Scientist: The surface this nanobody covers is a mostly helical face, with adjoining loops and strands, of a DUF1273 domain-containing protein from Bacillota.

The target sequence is: MDQMEQEALKMREKTVCFTGHRIIEPEKRASLFAQLIDEIKSLLEAGYRYFGAGGALGFDTLAAQAVLKLREEYPQIRLILVLPCKEQTRGWPAADVDIYNEILHQADKVVYTAEHYYRGCMFKRNRHLVDNSSVCICYLTSDHGGTAYTVRYAQSQQLKIVNLADTI

The starting binder is: EVQLLESGGGEVQPGGSLRLSCAASGFTVRSYAMSWYRQAPGKQREWVSVIRREGNTDYAESVKGRFTISRDNAKNTLYLQMSSLRAEDTAVYYCAKYRIVGIDFETYWGQGTLVTVKP

Co-folded model of the target and the binder:
């Protein structure tokens, strides 16, 4: 294993990704945010530094907000935004686009896994997040859909899975 | 208390150059992603550029290749070097700092500095 591969593996061992549903019931939002804060703090104490989020509505957005809030207190945190394409917010309400853009500007690094939308670009983005991480924090309440697929992929890649739906 | 003071605006001919400054106090510029925005008469405020904590930058397509964002951490100051200016660059330019309030973002704005590109 050459030196560049060793450095990539070391970074992966300190990297957390997020995956979850695009809709979060309003009454659950505050408790889910508090659990994100607690779990991210626990991982920081364990030496994690890099946090990857996908830019989607719902859990992705909430997770990025939690990371940025903690970054004010823990400046060693790096938010890595991994986006499927440049048109991800096409058709979104203006308020959601504003939040997305704030996260995009605040992120420490932005990666586009495709230049433009195509069928499957969300899947490619999700694999990129998992492939570069050793822990997956998720909000998964169903055994089907894109989040379930991403979590099963993470399990197949031997990531540690923390499902916040289990602790709410 | 967070304060952002923009300066360096003025009148310029097409093709000309200006350097905008944003003197910051109440926080350390290096610790945040910092942005420039602009607002032309009768239009919505639009994002122009960002410099992130580690120094990486990004630009709106309309200014890419013509504008350069930078900072001087010792002076706690953000800059926007503008060149090849066009009439459509006429606007009030603002620097911006984000903050986290609960779960949500809010934005601190400066008072702005006017750039006029004469025909």
């Amino acid at each position: 294993m050459d030196q560049m591969e060793q450095e990539a593996l070391k970074m992966r061992e300190k990297t957390v990704c997020f995956t979850g549903h695009r809709i979060i019931e309003p009454e659950k939002r505050a408790s889910l945010f508090a659990q994100l804060i607690d779990e991210i703090k626990s991982l920081l104490e364990a030496g994690y530094r890099y946090f990857g989020a996908g830019g989607a509505l719902g859990f992705d957005t909430l997770a990025a907000q939690a990371v940025l809030k903690l970054r004010e207190e823990y400046p060693q945190i790096r938010l890595i935004l991994v986006l499927p394409c440049k048109e991800q917010t096409r058709g979104w309400p203006a308020a959601d686009v504003d939040i997305y853009n704030e996260i995009l500007h605040q992120a420490d690094k932005v990666v586009y896994t495709a230049e433009h939308y195509y069928r499957g670009c969300m899947f490619k983005r999700n694999r990129h997040l998992v492939d570069n991480s050793s822990v997956c924090i998720c909000y998964l309440t169903s055994d089907h859909g894109g989040t379930a697929y991403t979590v099963r992929y993470a399990q197949s890649q031997q990531l540690k899975i923390v499902n916040l739906a289990d602790t709410i | 208390e967070v304060q952002l003071l923009e300066s360096g605006g003025g009148e310029v001919q097409p093709g000309g150059s200006l350097r905008l400054s944003c003197a910051a106090s109440g926080f350390t510029v290096r610790s945040y992603a910092m942005s420039w925005y602009r607002q032309a008469p009768g239009k919505q405020r639009e994002w122009v550029s960002v410099i992130r904590r580690e120094g990486n930058t990004d630009y709106a397509e309309s200014v890419k290749g013509r504008f350069t964002i930078s900072r001087d951490n010792a002076k706690n100051t953000l800059y926007l070097q503008m060149s090849s200016l066009r009439a459509e660059d006429t606007a009030v330019y603002y620097c911006a700092k984000y903050r986290i309030v609960g779960i949500d973002f809010e934005t601190y704005w400066g008072q702005g500095t006017l750039v006029t590109v004469k025909p």

Colleague: Every structure and outcome here is computed, and nothing is measured. Residues are numbered sequentially along each chain, without an antibody scheme.

Scientist: Estimate whether Arg53Tyr in CDR2 with Tyr98Arg in CDR3 improves, impairs or maintains binding.

Colleague: It likely impairs it greatly. Binder Arg53 originally forms a salt bridge with target Asp108 and hydrogen bonds to the backbone of Pro75 and Ile77, while binder Tyr98 lies against target Glu102, His105 and Gln106. The variant has no reliable docking arrangement, and neither substitution can be blamed alone.

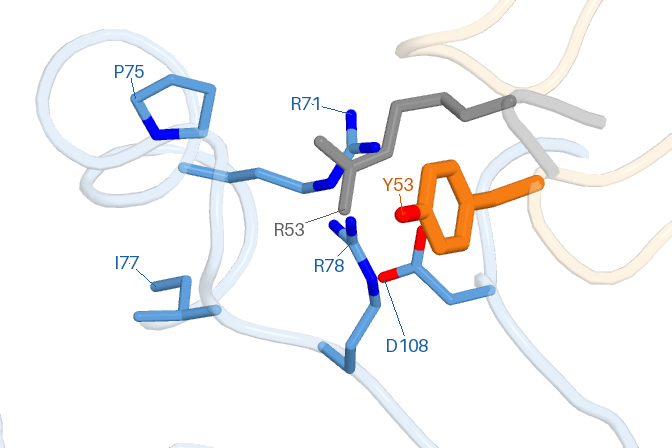
Arg53Tyr, old side chain gray and new orange, with target Arg71, Pro75, Ile77, Arg78 and Asp108 in blue. Here and below, any dashes link polar atoms that lie close in one sampled model; the discussion ignores those that don't recur across predictions.

Scientist: Is binding gained or reduced with Glu54Ser in CDR2?

Colleague: Reduced, by prediction. Glutamate pairs with target Arg78, whereas the short, neutral serine only grazes target Asp108. The lost charge pairing may matter, though binder Asn56 and Tyr98 also lose hydrogen bonds.

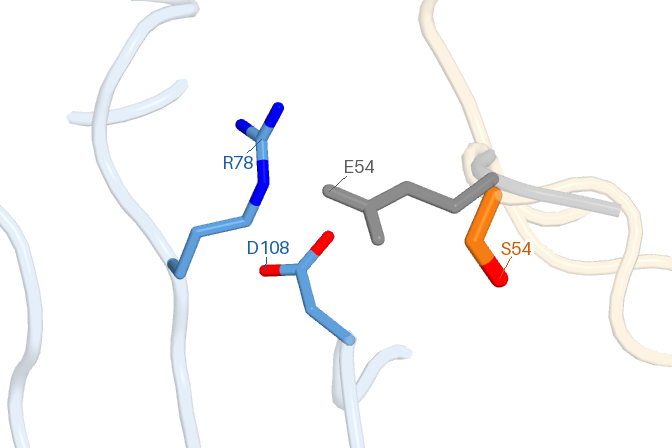
Glu54Ser with target Arg78 and Asp108.

Scientist: Rate Tyr98Thr, Ile103Pro and Phe105Leu together, all in CDR3.

Colleague: Neutral, most likely, so the starting design stays. Proline, lacking a backbone NH, gives up isoleucine's hydrogen bond to target Gln65, and packing against target Arg29 and Phe33 goes too. Threonine and leucine touch only target Glu102. The contacts don't explain why these losses are tolerated.

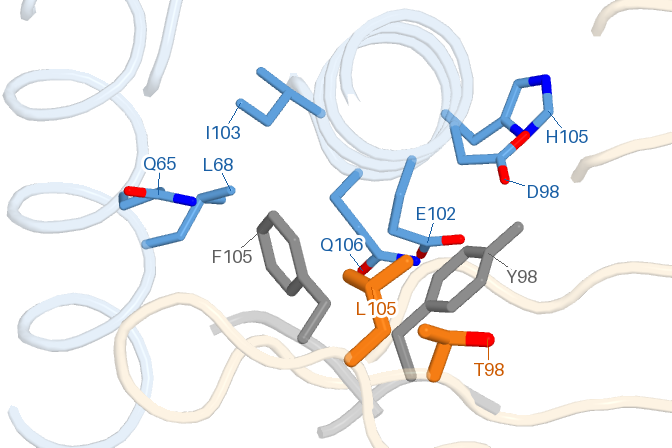
Phe105Leu and Tyr98Thr with target Leu68, Glu102, Ile103, His105 and Gln106.

Scientist: What does Tyr98Leu do to affinity?

Colleague: It reduces the predicted affinity. Leucine still reaches target Gln106 but loses Glu102 and His105, and its side chain cannot form hydrogen bonds. It may be a poor match for this polar patch.

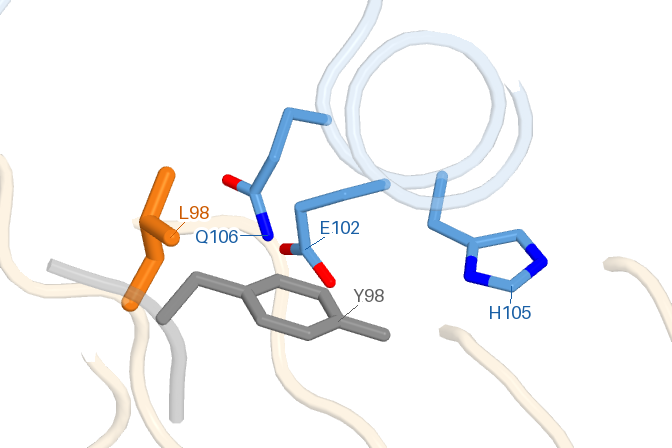
Tyr98Leu with target Glu102, His105 and Gln106.

Scientist: Is binding diminished or not with Arg52Met in CDR2?

Colleague: Greatly diminished, in the model. Arginine donates hydrogen bonds to the target backbone at Leu104 and Ala107. Methionine's side chain cannot, which may be why no convincing complex emerges.

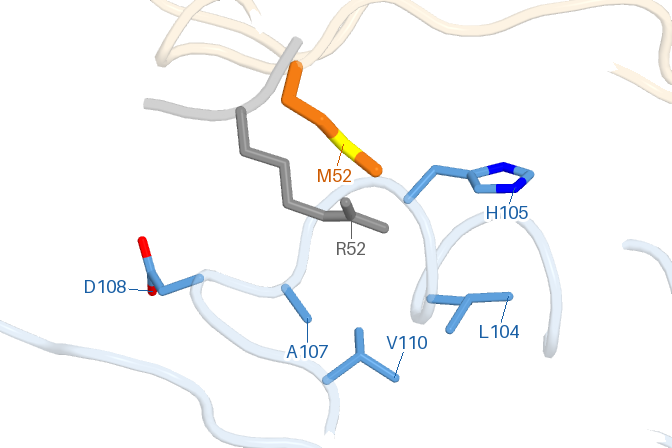
Arg52Met with target Leu104, His105 and Ala107.

Scientist: Estimate the effect of Arg52Asn on binding.

Colleague: It likely impairs it. Asparagine is polar but seems too short to replace arginine's backbone bonds, merely brushing target Ala107 and Asp108. Binder Tyr98 also lets go of target His105.

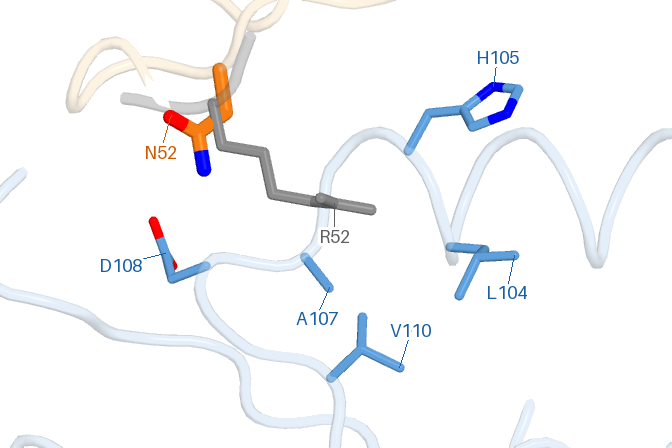
Arg52Asn with target Leu104, Ala107 and Asp108.

Scientist: Is binding gained or reduced with Asn56Ser in CDR2 plus Tyr98Phe?

Colleague: Reduced, as computed. Serine drops the hydrogen bond to target Asp108's backbone. Phenylalanine, without tyrosine's hydroxyl, keeps target Glu102 and Gln106 but loses His105. A new bond from binder Tyr37 to target Glu102 apparently doesn't compensate, and either substitution could be responsible.

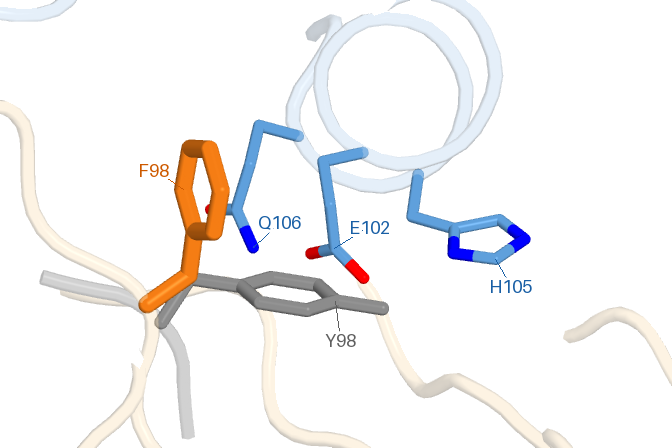
Tyr98Phe with target Glu102, His105 and Gln106.

Scientist: Rate Ser35Arg in CDR1.

Colleague: Harmful, most likely. Serine has no lasting contact, while arginine forms a salt bridge with target Glu102 and rests against His105. However, binder Tyr98 loses that histidine and binder Asn56 loses its hydrogen bond, suggesting that the bulky newcomer disturbs the existing fit.

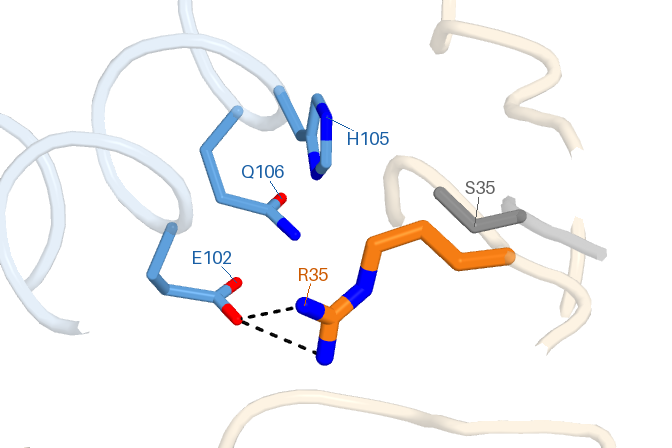
Ser35Arg with target Glu102, His105 and Gln106.

Scientist: What do Ile103Met and Phe105Thr together do to affinity?

Colleague: They are predicted to raise it, making this the best design so far. Methionine lies against target Ala30 and Phe33, where isoleucine meets Arg29 and Phe33, and the backbone bond to target Gln65 survives. Its flexible, nonpolar chain may suit that patch. Threonine trades packing with target Leu68 and Ile103 for a hydrogen bond to Gln106. This round cannot divide the credit.

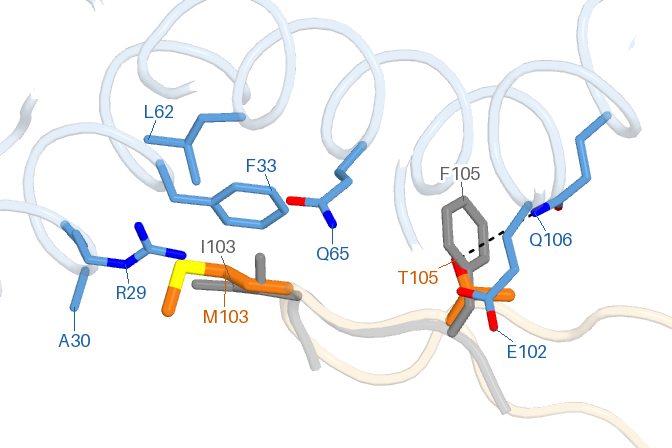
Ile103Met and Phe105Thr with target Ala30, Phe33, Gln65, Glu102 and Gln106.

Scientist: On that design, is binding diminished or not with Arg52His, Arg53Asn and Thr105Lys?

Colleague: It is expected to be sharply diminished, with no dependable placement of the binder. Both arginines that grip the target backbone are gone, as is the threonine that bonds to target Gln106. The damage fits the earlier rounds at binder position 52, but isn't isolated to it.

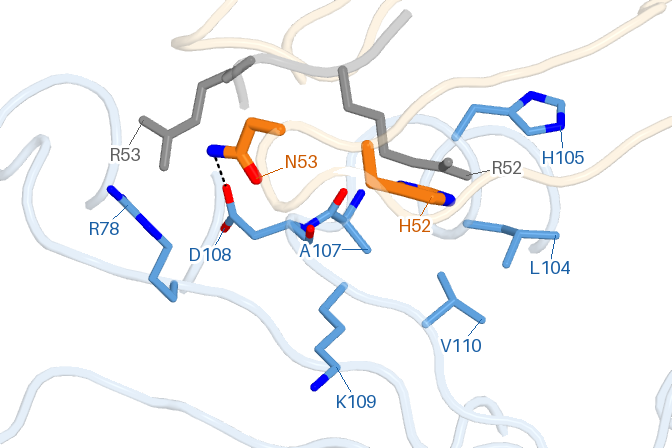
Arg52His and Arg53Asn with target Arg78, Leu104, Ala107 and Asp108.

Scientist: Estimate whether Ile100Val in CDR3 improves, impairs or maintains binding.

Colleague: It likely impairs it. The smaller valine retains contact with target Leu68, Lys69 and Glu72, so the local picture gives no clear reason. Farther away, binder Arg52 loses its bonds to the backbone of target His105 and Ala107, which may contribute.

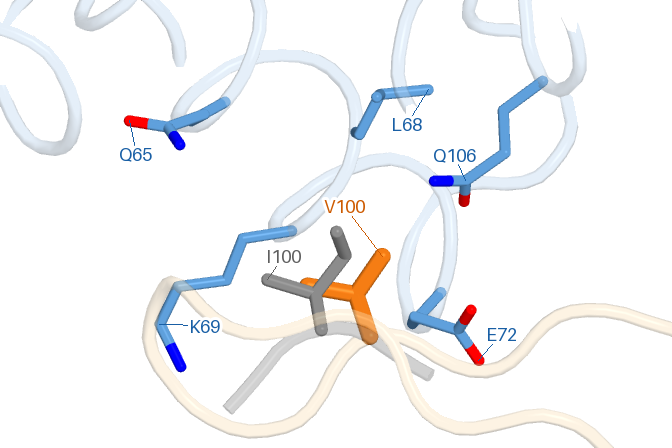
Ile100Val with target Leu68, Lys69 and Glu72.

Scientist: Is binding gained or reduced with Tyr98Thr alone?

Colleague: Gained, by prediction, so it joins Met103 and Thr105 in the best design so far. Threonine gives up tyrosine's contacts with target His105 and Gln106 and settles against Glu102, while binder Ala33 and Ile100 pick up target Gln106. The histidine bond is therefore dispensable here. A small polar residue may fit better than leucine, though the surrounding CDR3 also differs.

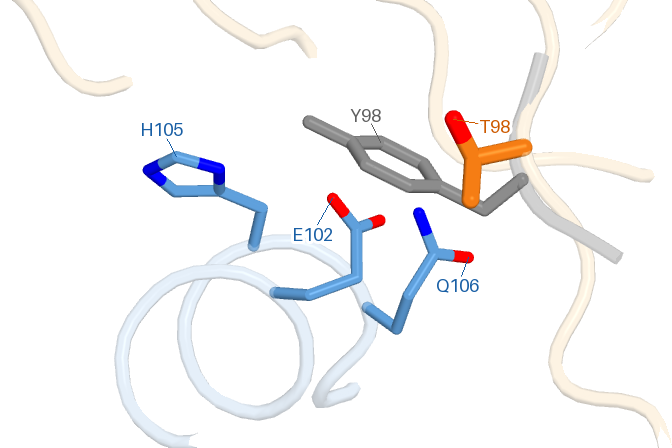
Tyr98Thr with target Glu102, His105 and Gln106.

Scientist: Rate Glu54Arg, Asn56Ser and Thr105Phe together.

Colleague: Neutral, most likely, and they aren't kept. Arginine replaces the salt bridge to target Arg78 with adjacent positive charges, and serine loses only faint contacts. Phenylalanine restores packing with target Leu68, Glu102 and Ile103. A gain and a loss may be cancelling.

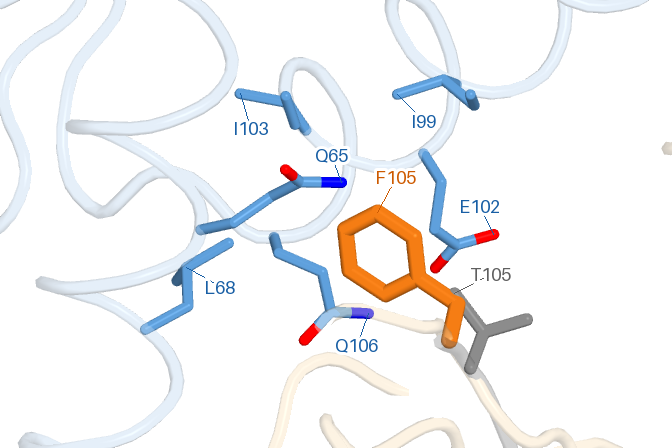
Thr105Phe with target Leu68, Glu102 and Ile103.

Scientist: What does Ala33Thr in CDR1 do to affinity?

Colleague: It lowers the modelled affinity severely. Both residues touch target Gln106, so the contacts don't account for the drop. There may be too little room for a branched side chain.

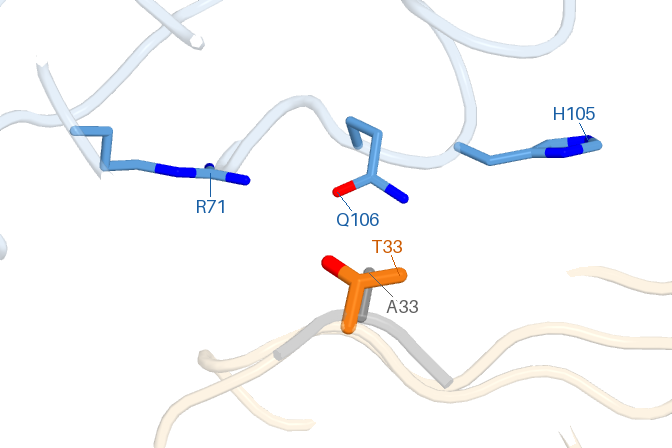
Ala33Thr with target Arg71, His105 and Gln106.

Scientist: Is binding diminished or not with Val29Ile in CDR1, Ile100Val and Thr105Phe?

Colleague: It is predicted to be enhanced, and all three are kept. Binder position 29 has no stable target contact before or after. Valine sits against target Leu68 and Lys69, where isoleucine meets Gln65, Leu68 and Gln106. Threonine by now only skims target Glu102, whereas phenylalanine covers Gln65, Leu68, Glu102 and Ile103. Binder Tyr32 and Tyr37 gain hydrogen bonds to target Glu72 and Glu102, respectively. Since Ile100Val alone fares worse in an earlier design, context seems to matter, and no single substitution earns the credit.

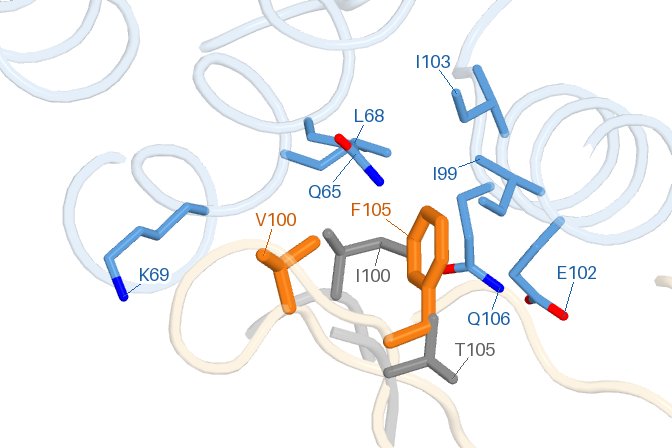
Ile100Val and Thr105Phe with target Gln65, Leu68, Lys69, Glu102 and Ile103.

Scientist: Which design is best overall?

Colleague: The one carrying Val29Ile, Tyr98Thr, Ile100Val and Ile103Met, with Phe105 restored. It is predicted to be far better than the start, with a confidently modelled interface.

Its sequence is: EVQLLESGGGEVQPGGSLRLSCAASGFTIRSYAMSWYRQAPGKQREWVSVIRREGNTDYAESVKGRFTISRDNAKNTLYLQMSSLRAEDTAVYYCAKTRVVGMDFETYWGQGTLVTVKP

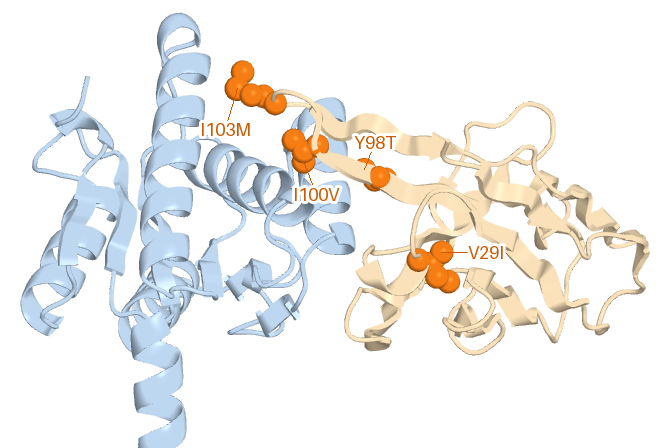
The whole final complex, target pale blue and binder pale orange, with side chains that differ from the start as orange spheres.

Scientist: What does this target want from a binder?

Colleague: In CDR2, the predictions favor arginines at 52 and 53 to bond with the target backbone, along with salt bridges from binder Arg53 and Glu54 to target Asp108 and Arg78. In CDR3, they favor a nonpolar combination: Val100 and Phe105 around target Leu68, and Met103 against target Phe33. Small, polar Thr98 on the binder suits target Glu102, to which it hydrogen bonds in the final design.

On the binder, they argue against replacing Arg52, shortening Glu54 to serine, putting leucine at 98, or adding bulk with threonine at 33 or arginine at 35, even when that brings a new salt bridge.